The target was a putative 2Fe-2S iron-sulfur cluster binding protein from Enterobacterales, possibly just one domain of it: MIPPNITQQPDANVDIDWQGQAFRGNNQQVLLEQLENQGIRIPYSCRAGICGSCRVQLLEGEVTPLKKSAMGDDGTILCCSCVPKTALKLAR

The starting binder was an antibody Fv: VH: EVQLQQSGAELVKPGASVKISCKASGYTDDSDIDNWVKQSRGKSLEWIGYIFPSSGAKNYNQRFKGKATLTVDKSSSTAYIQLNSLTSEDSAVYYCARQDYENEGGMPYWGQGTSVTVSS VL: DIVMTQTTSSLSASLGDRVTISCRASQDIGSDVNWYQQKPDGTVKLLLYYADKLHSGVPSRFSGSGSGTDYSLTISNLEPEDIATYYCQQTKSFLLTFGGGTKLEIK

Binder residues are marked HC for the heavy chain or LC for the light chain, and are numbered sequentially along each chain rather than by an antibody convention. The structures and the effects of all mutations were predicted computationally, not measured.

The site centered on the target's stretch from Thr64 to Ser69, where a strand runs through a loop into a helix and places hydrophobic Leu66 just ahead of positively charged Lys67 and Lys68. In the starting model, HC Ile33, HC Tyr50 and HC Phe52 gathered around the leucine, while LC Asp32 formed a salt bridge with target Lys67 and HC Glu102 did the same with target Lys68. On a neighboring patch, CDR-H2 met target Gln28, and LC Phe94 rested against target Val30 and Glu33. Each design was compared with the baseline, meaning the best sequence up to that point.

## Design 1: LC Leu96→Tyr

LC Leu96→Tyr, in CDR-L3, was predicted to boost binding. The leucine had made no consistent contact with the target, whereas the longer tyrosine just reached target Leu66. The binder also settled into a different position, and HC Tyr50 lost its hydrogen bond to the backbone of target Gln28.

The aromatic ring may have helped enclose the target's leucine, though such a light contact is hard to separate from the effect of the repositioning. This design became the baseline.

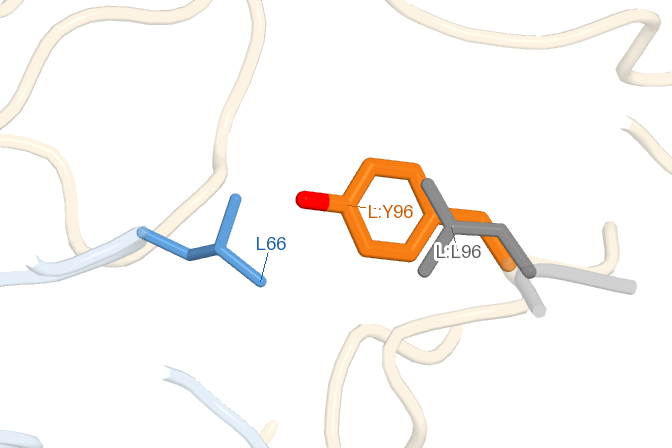
LC Leu96→Tyr beside target Leu66, with the old side chain in gray, the new one in orange and the target in blue. Each close-up shows one of several predicted models, with close polar atoms joined by dashes; the description keeps to bonds found in a majority of the models.

## Design 2: HC Gly56→Ser

With HC Gly56→Ser, in CDR-H2, predicted affinity stayed about the same. Glycine had only grazed target Gln28, and serine did likewise. There seemed to be room for a small polar side chain but no useful partner for its hydroxyl, and the baseline kept glycine.

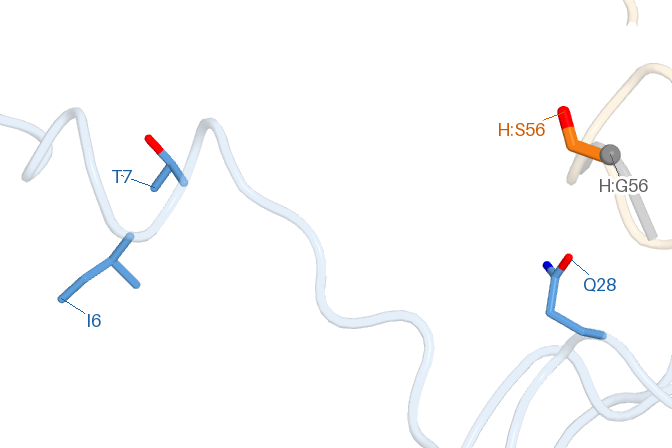
HC Gly56→Ser with target Ile6, Thr7 and Gln28.

## Design 3: LC Lys92→Asn

The predicted effect of LC Lys92→Asn, in CDR-L3, was neutral. Lysine had brushed target Lys67 and Ser81, and asparagine made similarly faint contact with these and with target Cys80. Elsewhere, HC Glu104 came to lie against target Lys67 instead of Lys68, while gaining a hydrogen bond to the latter's backbone.

Removing a positive charge near a target lysine might be expected to help, but this replacement brought no clear net benefit. It was not carried forward.

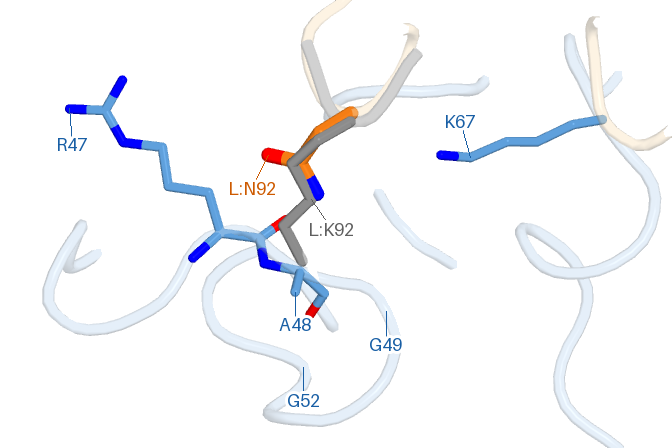
LC Lys92→Asn with target Arg47, Ala48, Gly49, Gly52 and Lys67.

## Design 4: HC Phe52→His and HC Tyr101→Val

Together, HC Phe52→His in CDR-H2 and HC Tyr101→Val in CDR-H3 were strongly disfavored by the calculation. The phenylalanine had covered target Thr64 and Leu66, and the tyrosine had lain along target Pro65, Lys67 and Lys68. The mutant could not be placed reliably on the target, so its contacts were unknown.

Histidine is smaller and more polar than phenylalanine, and valine cannot span the surface that a tyrosine ring does. Lost aromatic packing was therefore a plausible cause, although either mutation could have been responsible. Both were dropped.

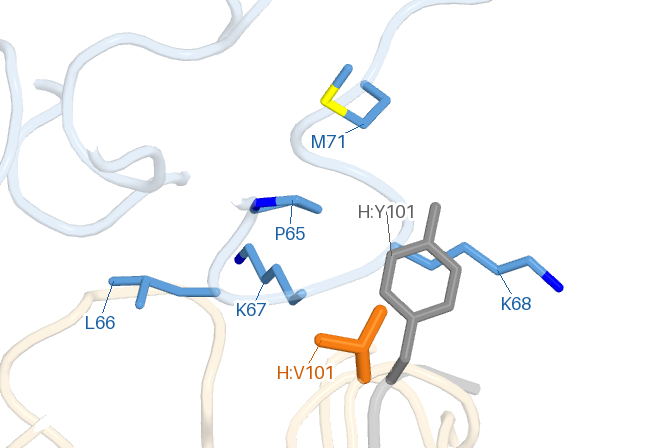
HC Tyr101→Val with target Pro65, Leu66, Lys67, Lys68 and Met71.

## Design 5: HC Ala57→Leu

HC Ala57→Leu, in CDR-H2, was predicted to diminish binding sharply. Alanine's methyl group had sat against target Gln28, and with leucine the model found no dependable arrangement of the complex. A large branched side chain probably did not fit where the loop ran so close to the target. Alanine stayed.

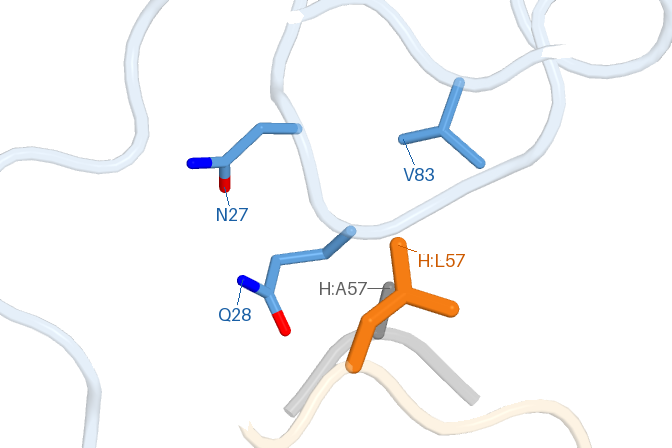
HC Ala57→Leu with target Asn27, Gln28 and Val83.

## Design 6: HC Asn59→Trp

After HC Asn59→Trp, also in CDR-H2, predicted affinity decreased. Asparagine had made glancing contact with target Val30 and Glu33, while tryptophan pressed against target Gln29 and Glu33. The binder moved, and HC Glu104 traded its packing against target Lys68 for a hydrogen bond to that residue's backbone.

The big ring made fuller contact, but with polar partners and perhaps at the expense of the overall fit. The baseline was unchanged.

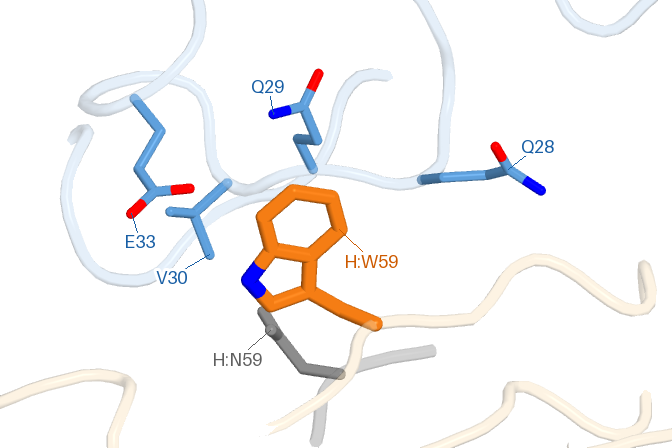
HC Asn59→Trp with target Gln28, Gln29, Val30 and Glu33.

## Design 7: HC Gln99→Phe

HC Gln99→Phe, in CDR-H3, had a strongly negative predicted effect. Glutamine had hydrogen-bonded to the backbone of target Leu66, and the mutant's position on the target was too uncertain to interpret.

Phenylalanine can look like a natural partner for a leucine, but this position had been engaging the polar main chain. The ring cannot replace that hydrogen bond, and its bulk may have added to the cost. Glutamine was retained.

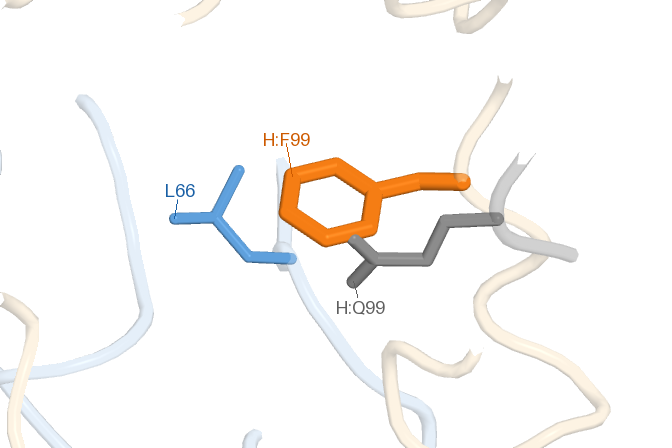
HC Gln99→Phe beside target Leu66.

## Design 8: LC Tyr96→Glu

LC Tyr96→Glu was disfavored by the calculation. Tyrosine's light contact with target Leu66 disappeared, and glutamate found no lasting partner on the target. HC Glu104 also lost its packing against target Lys68.

Despite the lysines in the site, an extra negative charge did not help here. Since neither leucine nor glutamate had kept contact from this position, tyrosine's advantage may have been its reach and broad ring. It remained in the baseline.

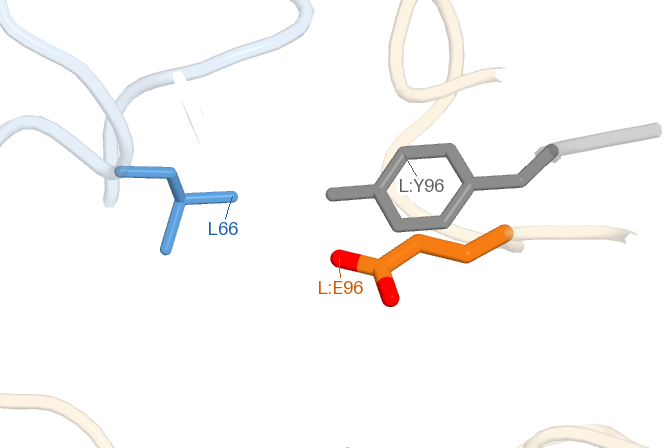
LC Tyr96→Glu beside target Leu66.

## Design 9: HC Gly56→Pro and LC Asp32→Val

Pairing HC Gly56→Pro with LC Asp32→Val, in CDR-L1, was predicted to diminish binding. Proline sat more firmly against target Gln28 than glycine had, but valine only skimmed target Lys67, where aspartate had formed a salt bridge. As the binder changed position, HC Ser55 gained packing and a hydrogen bond with target Asn27, and HC Ala57 met target Gln29. LC Phe94, however, came away from target Val30 and Glu33.

The light chain's losses may have outweighed the new CDR-H2 contacts, though proline's rigid backbone could also have contributed. Neither mutation was tested alone, and neither was kept.

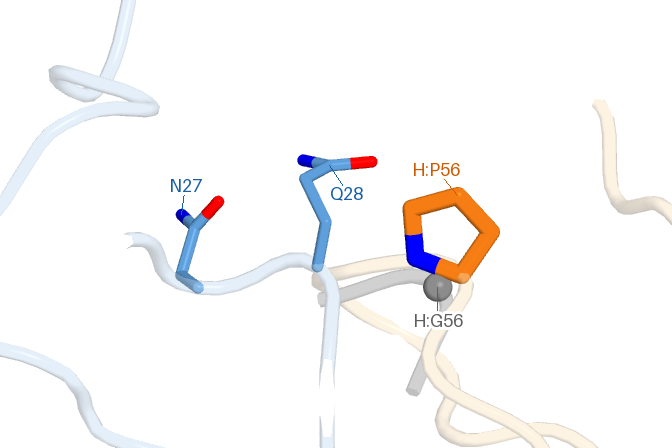
HC Gly56→Pro with target Asn27 and Gln28, the old binder superimposed on the new pose.

## Design 10: HC Tyr50→Phe

With HC Tyr50→Phe, in CDR-H2, predicted affinity increased. The mutation removed only a hydroxyl, and the ring stayed against target Leu66. HC Lys58 gained a main-chain hydrogen bond with the backbone of target Gln28, and LC Phe94 picked up contact with target Cys80.

The tyrosine's hydrogen bond to target Gln28 had already vanished in Design 1. Burying a polar group without a partner is costly, so deleting the hydroxyl may have let the surfaces fit more closely. This design became the baseline.

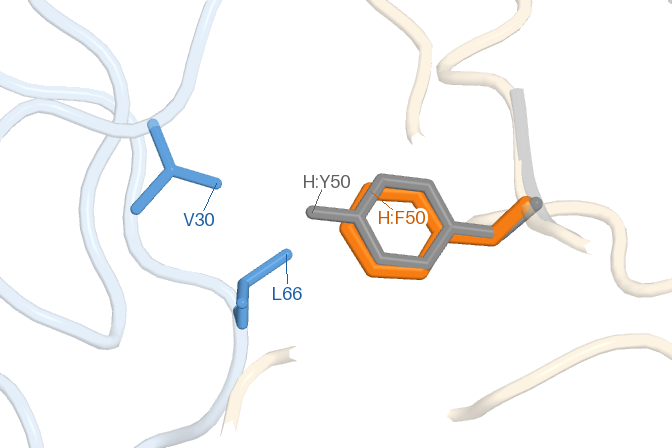
HC Tyr50→Phe with target Val30 and Leu66.

## Design 11: HC Gly56→Ser

On the updated baseline, HC Gly56→Ser again made little difference to predicted binding. Both residues had only marginal contact with target Gln28, so the change elsewhere in CDR-H2 had apparently created no new role for serine. The mutation was set aside.

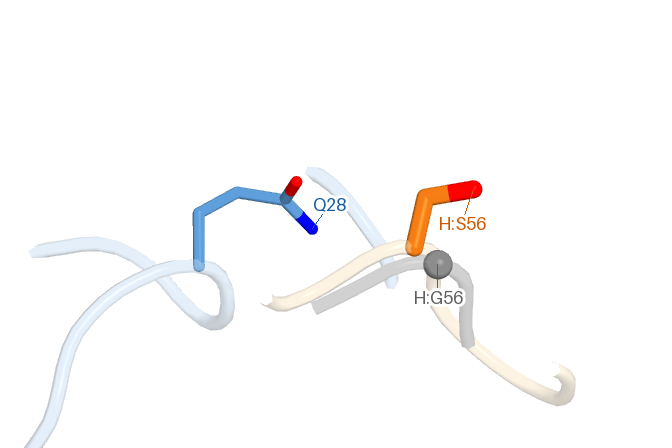
HC Gly56→Ser beside target Gln28.

## Design 12: HC Gly56→Tyr and LC Lys92→Val

The combination of HC Gly56→Tyr and LC Lys92→Val was favored by the calculation. Tyrosine, like glycine, merely brushed target Gln28. The lysine had been in loose contact with target Ile50, Cys51, Gly52, Lys67, Cys80 and Ser81, whereas valine used its backbone to hydrogen-bond with target Lys67. LC Asp28 also came to rest against target Arg47.

A compact, uncharged residue may have helped CDR-L3 present its backbone to the target's lysine. The visible changes lay mainly in the light chain, but the gain could not be assigned to either mutation alone. Both entered the baseline.

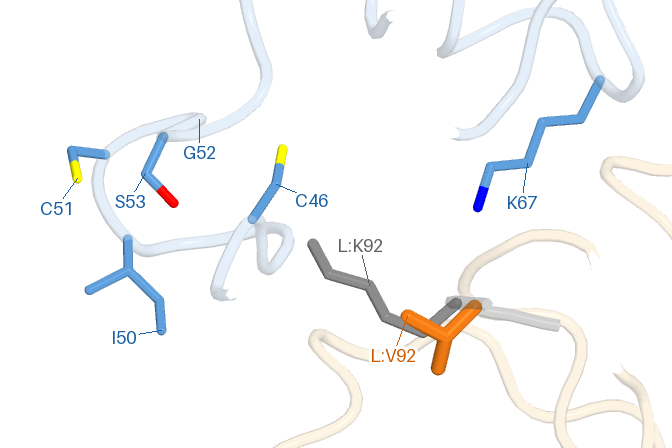
LC Lys92→Val with target Cys46, Ile50, Cys51, Gly52, Ser53 and Lys67.

## Design 13: LC Asp32→Lys

LC Asp32→Lys caused a steep decrease in predicted affinity. Aspartate had paired with target Lys67, and the mutant yielded no trustworthy binding geometry. Reversing the charge probably turned attraction into repulsion. This agreed with Design 9, where valine had also removed the salt bridge, although alongside another mutation. Aspartate stayed.

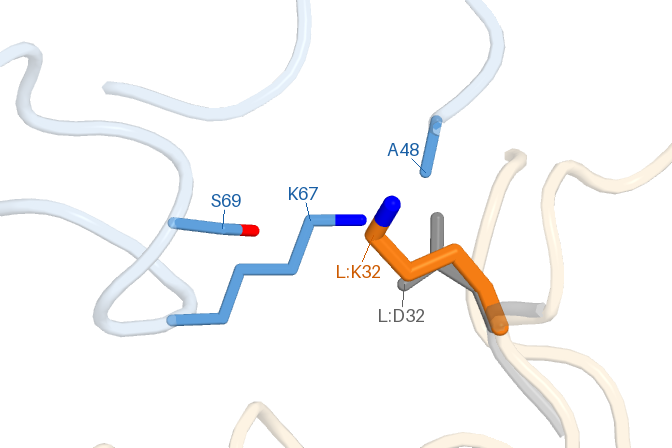
LC Asp32→Lys with target Ala48, Lys67 and Ser69, the variant superimposed on the earlier design's pose.

## Design 14: LC Phe94→Thr

The predicted effect of LC Phe94→Thr, in CDR-L3, was strongly negative. Phenylalanine had spanned target Val30, Glu33 and Cys80, of which threonine reached only Val30. LC Val92 lost its backbone hydrogen bond to target Lys67, and HC Ala57 parted from target Val83, although HC Glu102 gained packing against target Lys68.

Those wider losses suggested that the ring both covered its own patch and steadied the rest of the interface. The baseline kept phenylalanine.

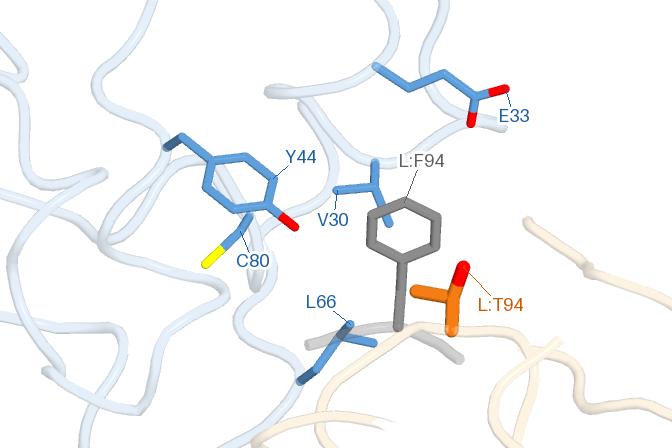
LC Phe94→Thr with target Val30, Glu33, Tyr44, Leu66 and Cys80.

## Design 15: HC Ala57→Leu

HC Ala57→Leu, made on the current baseline, was again predicted to diminish binding greatly. Alanine had fitted against target Gln28 and Val83, while leucine contacted target Gln29, Val30, Leu66 and Val83 in a rearranged complex. HC Phe50 lost its hold on target Leu66, and the backbones of HC Ser55 and HC Lys58 lost their hydrogen bonds to target Gln28.

Leucine found hydrophobic partners, but apparently by displacing the loop around it, which supported the crowding explanation for Design 5. It was not kept.

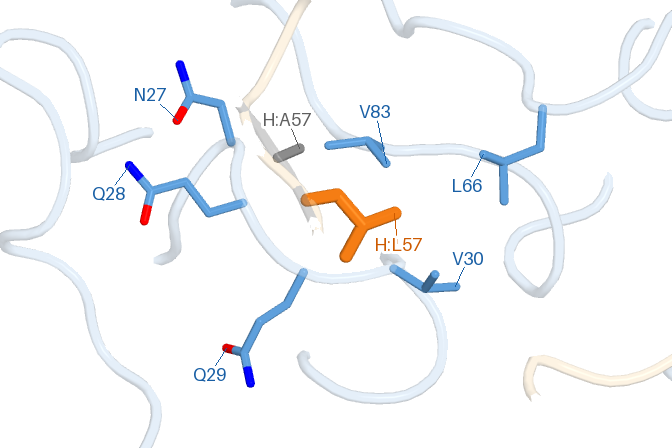
HC Ala57→Leu with target Asn27, Gln28, Gln29, Val30, Leu66 and Val83.

## The final design

Design 12 was the best overall, carrying HC Tyr50→Phe, HC Gly56→Tyr, LC Lys92→Val and LC Leu96→Tyr. Its predicted binding was far better than that of the starting Fv, and its interface was modelled with moderate confidence.

Its sequence was: VH: EVQLQQSGAELVKPGASVKISCKASGYTDDSDIDNWVKQSRGKSLEWIGFIFPSSYAKNYNQRFKGKATLTVDKSSSTAYIQLNSLTSEDSAVYYCARQDYENEGGMPYWGQGTSVTVSS VL: DIVMTQTTSSLSASLGDRVTISCRASQDIGSDVNWYQQKPDGTVKLLLYYADKLHSGVPSRFSGSGSGTDYSLTISNLEPEDIATYYCQQTVSFLYTFGGGTKLEIK

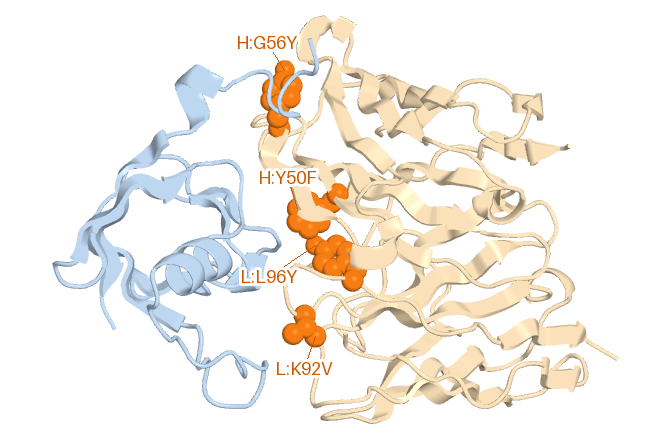
The whole final complex, with the target in pale blue, the binder in pale orange and the side chains that differ from the start as orange spheres.

## What this target wants from a binder

The predictions favored a hydrophobic surround for target Leu66, supplied by HC Ile33, HC Phe50 and HC Phe52, with a polar HC Gln99 to bond to its backbone. Tyrosine was the best residue tried at nearby LC position 96, and with it in place, HC position 50 did better without a hydroxyl. A broad ring at LC Phe94 covered target Val30, Glu33 and Cys80. HC Tyr101 lay along target Pro65, Lys67 and Lys68, though its importance was tested only jointly with that of HC Phe52.

Around the target's lysines, the favored models used well-placed acids and backbone carbonyls. LC Asp32 and the backbones of LC Thr91 and LC Val92 held target Lys67, while HC Glu102 paired with target Lys68 and HC Glu104 bonded to neighboring target Ser69. Near target Gln28, a small HC Ala57 appeared to keep the CDR-H2 backbone within hydrogen-bonding distance, whereas HC position 56 was more tolerant.

The calculation disfavored extra bulk at HC positions 57 and 59, phenylalanine at HC position 99, a positive charge at LC position 32, a small polar residue at LC position 94 and an acid at LC position 96. Larger side chains that gained contacts of their own did not improve predicted binding when they cost the interface its established packing.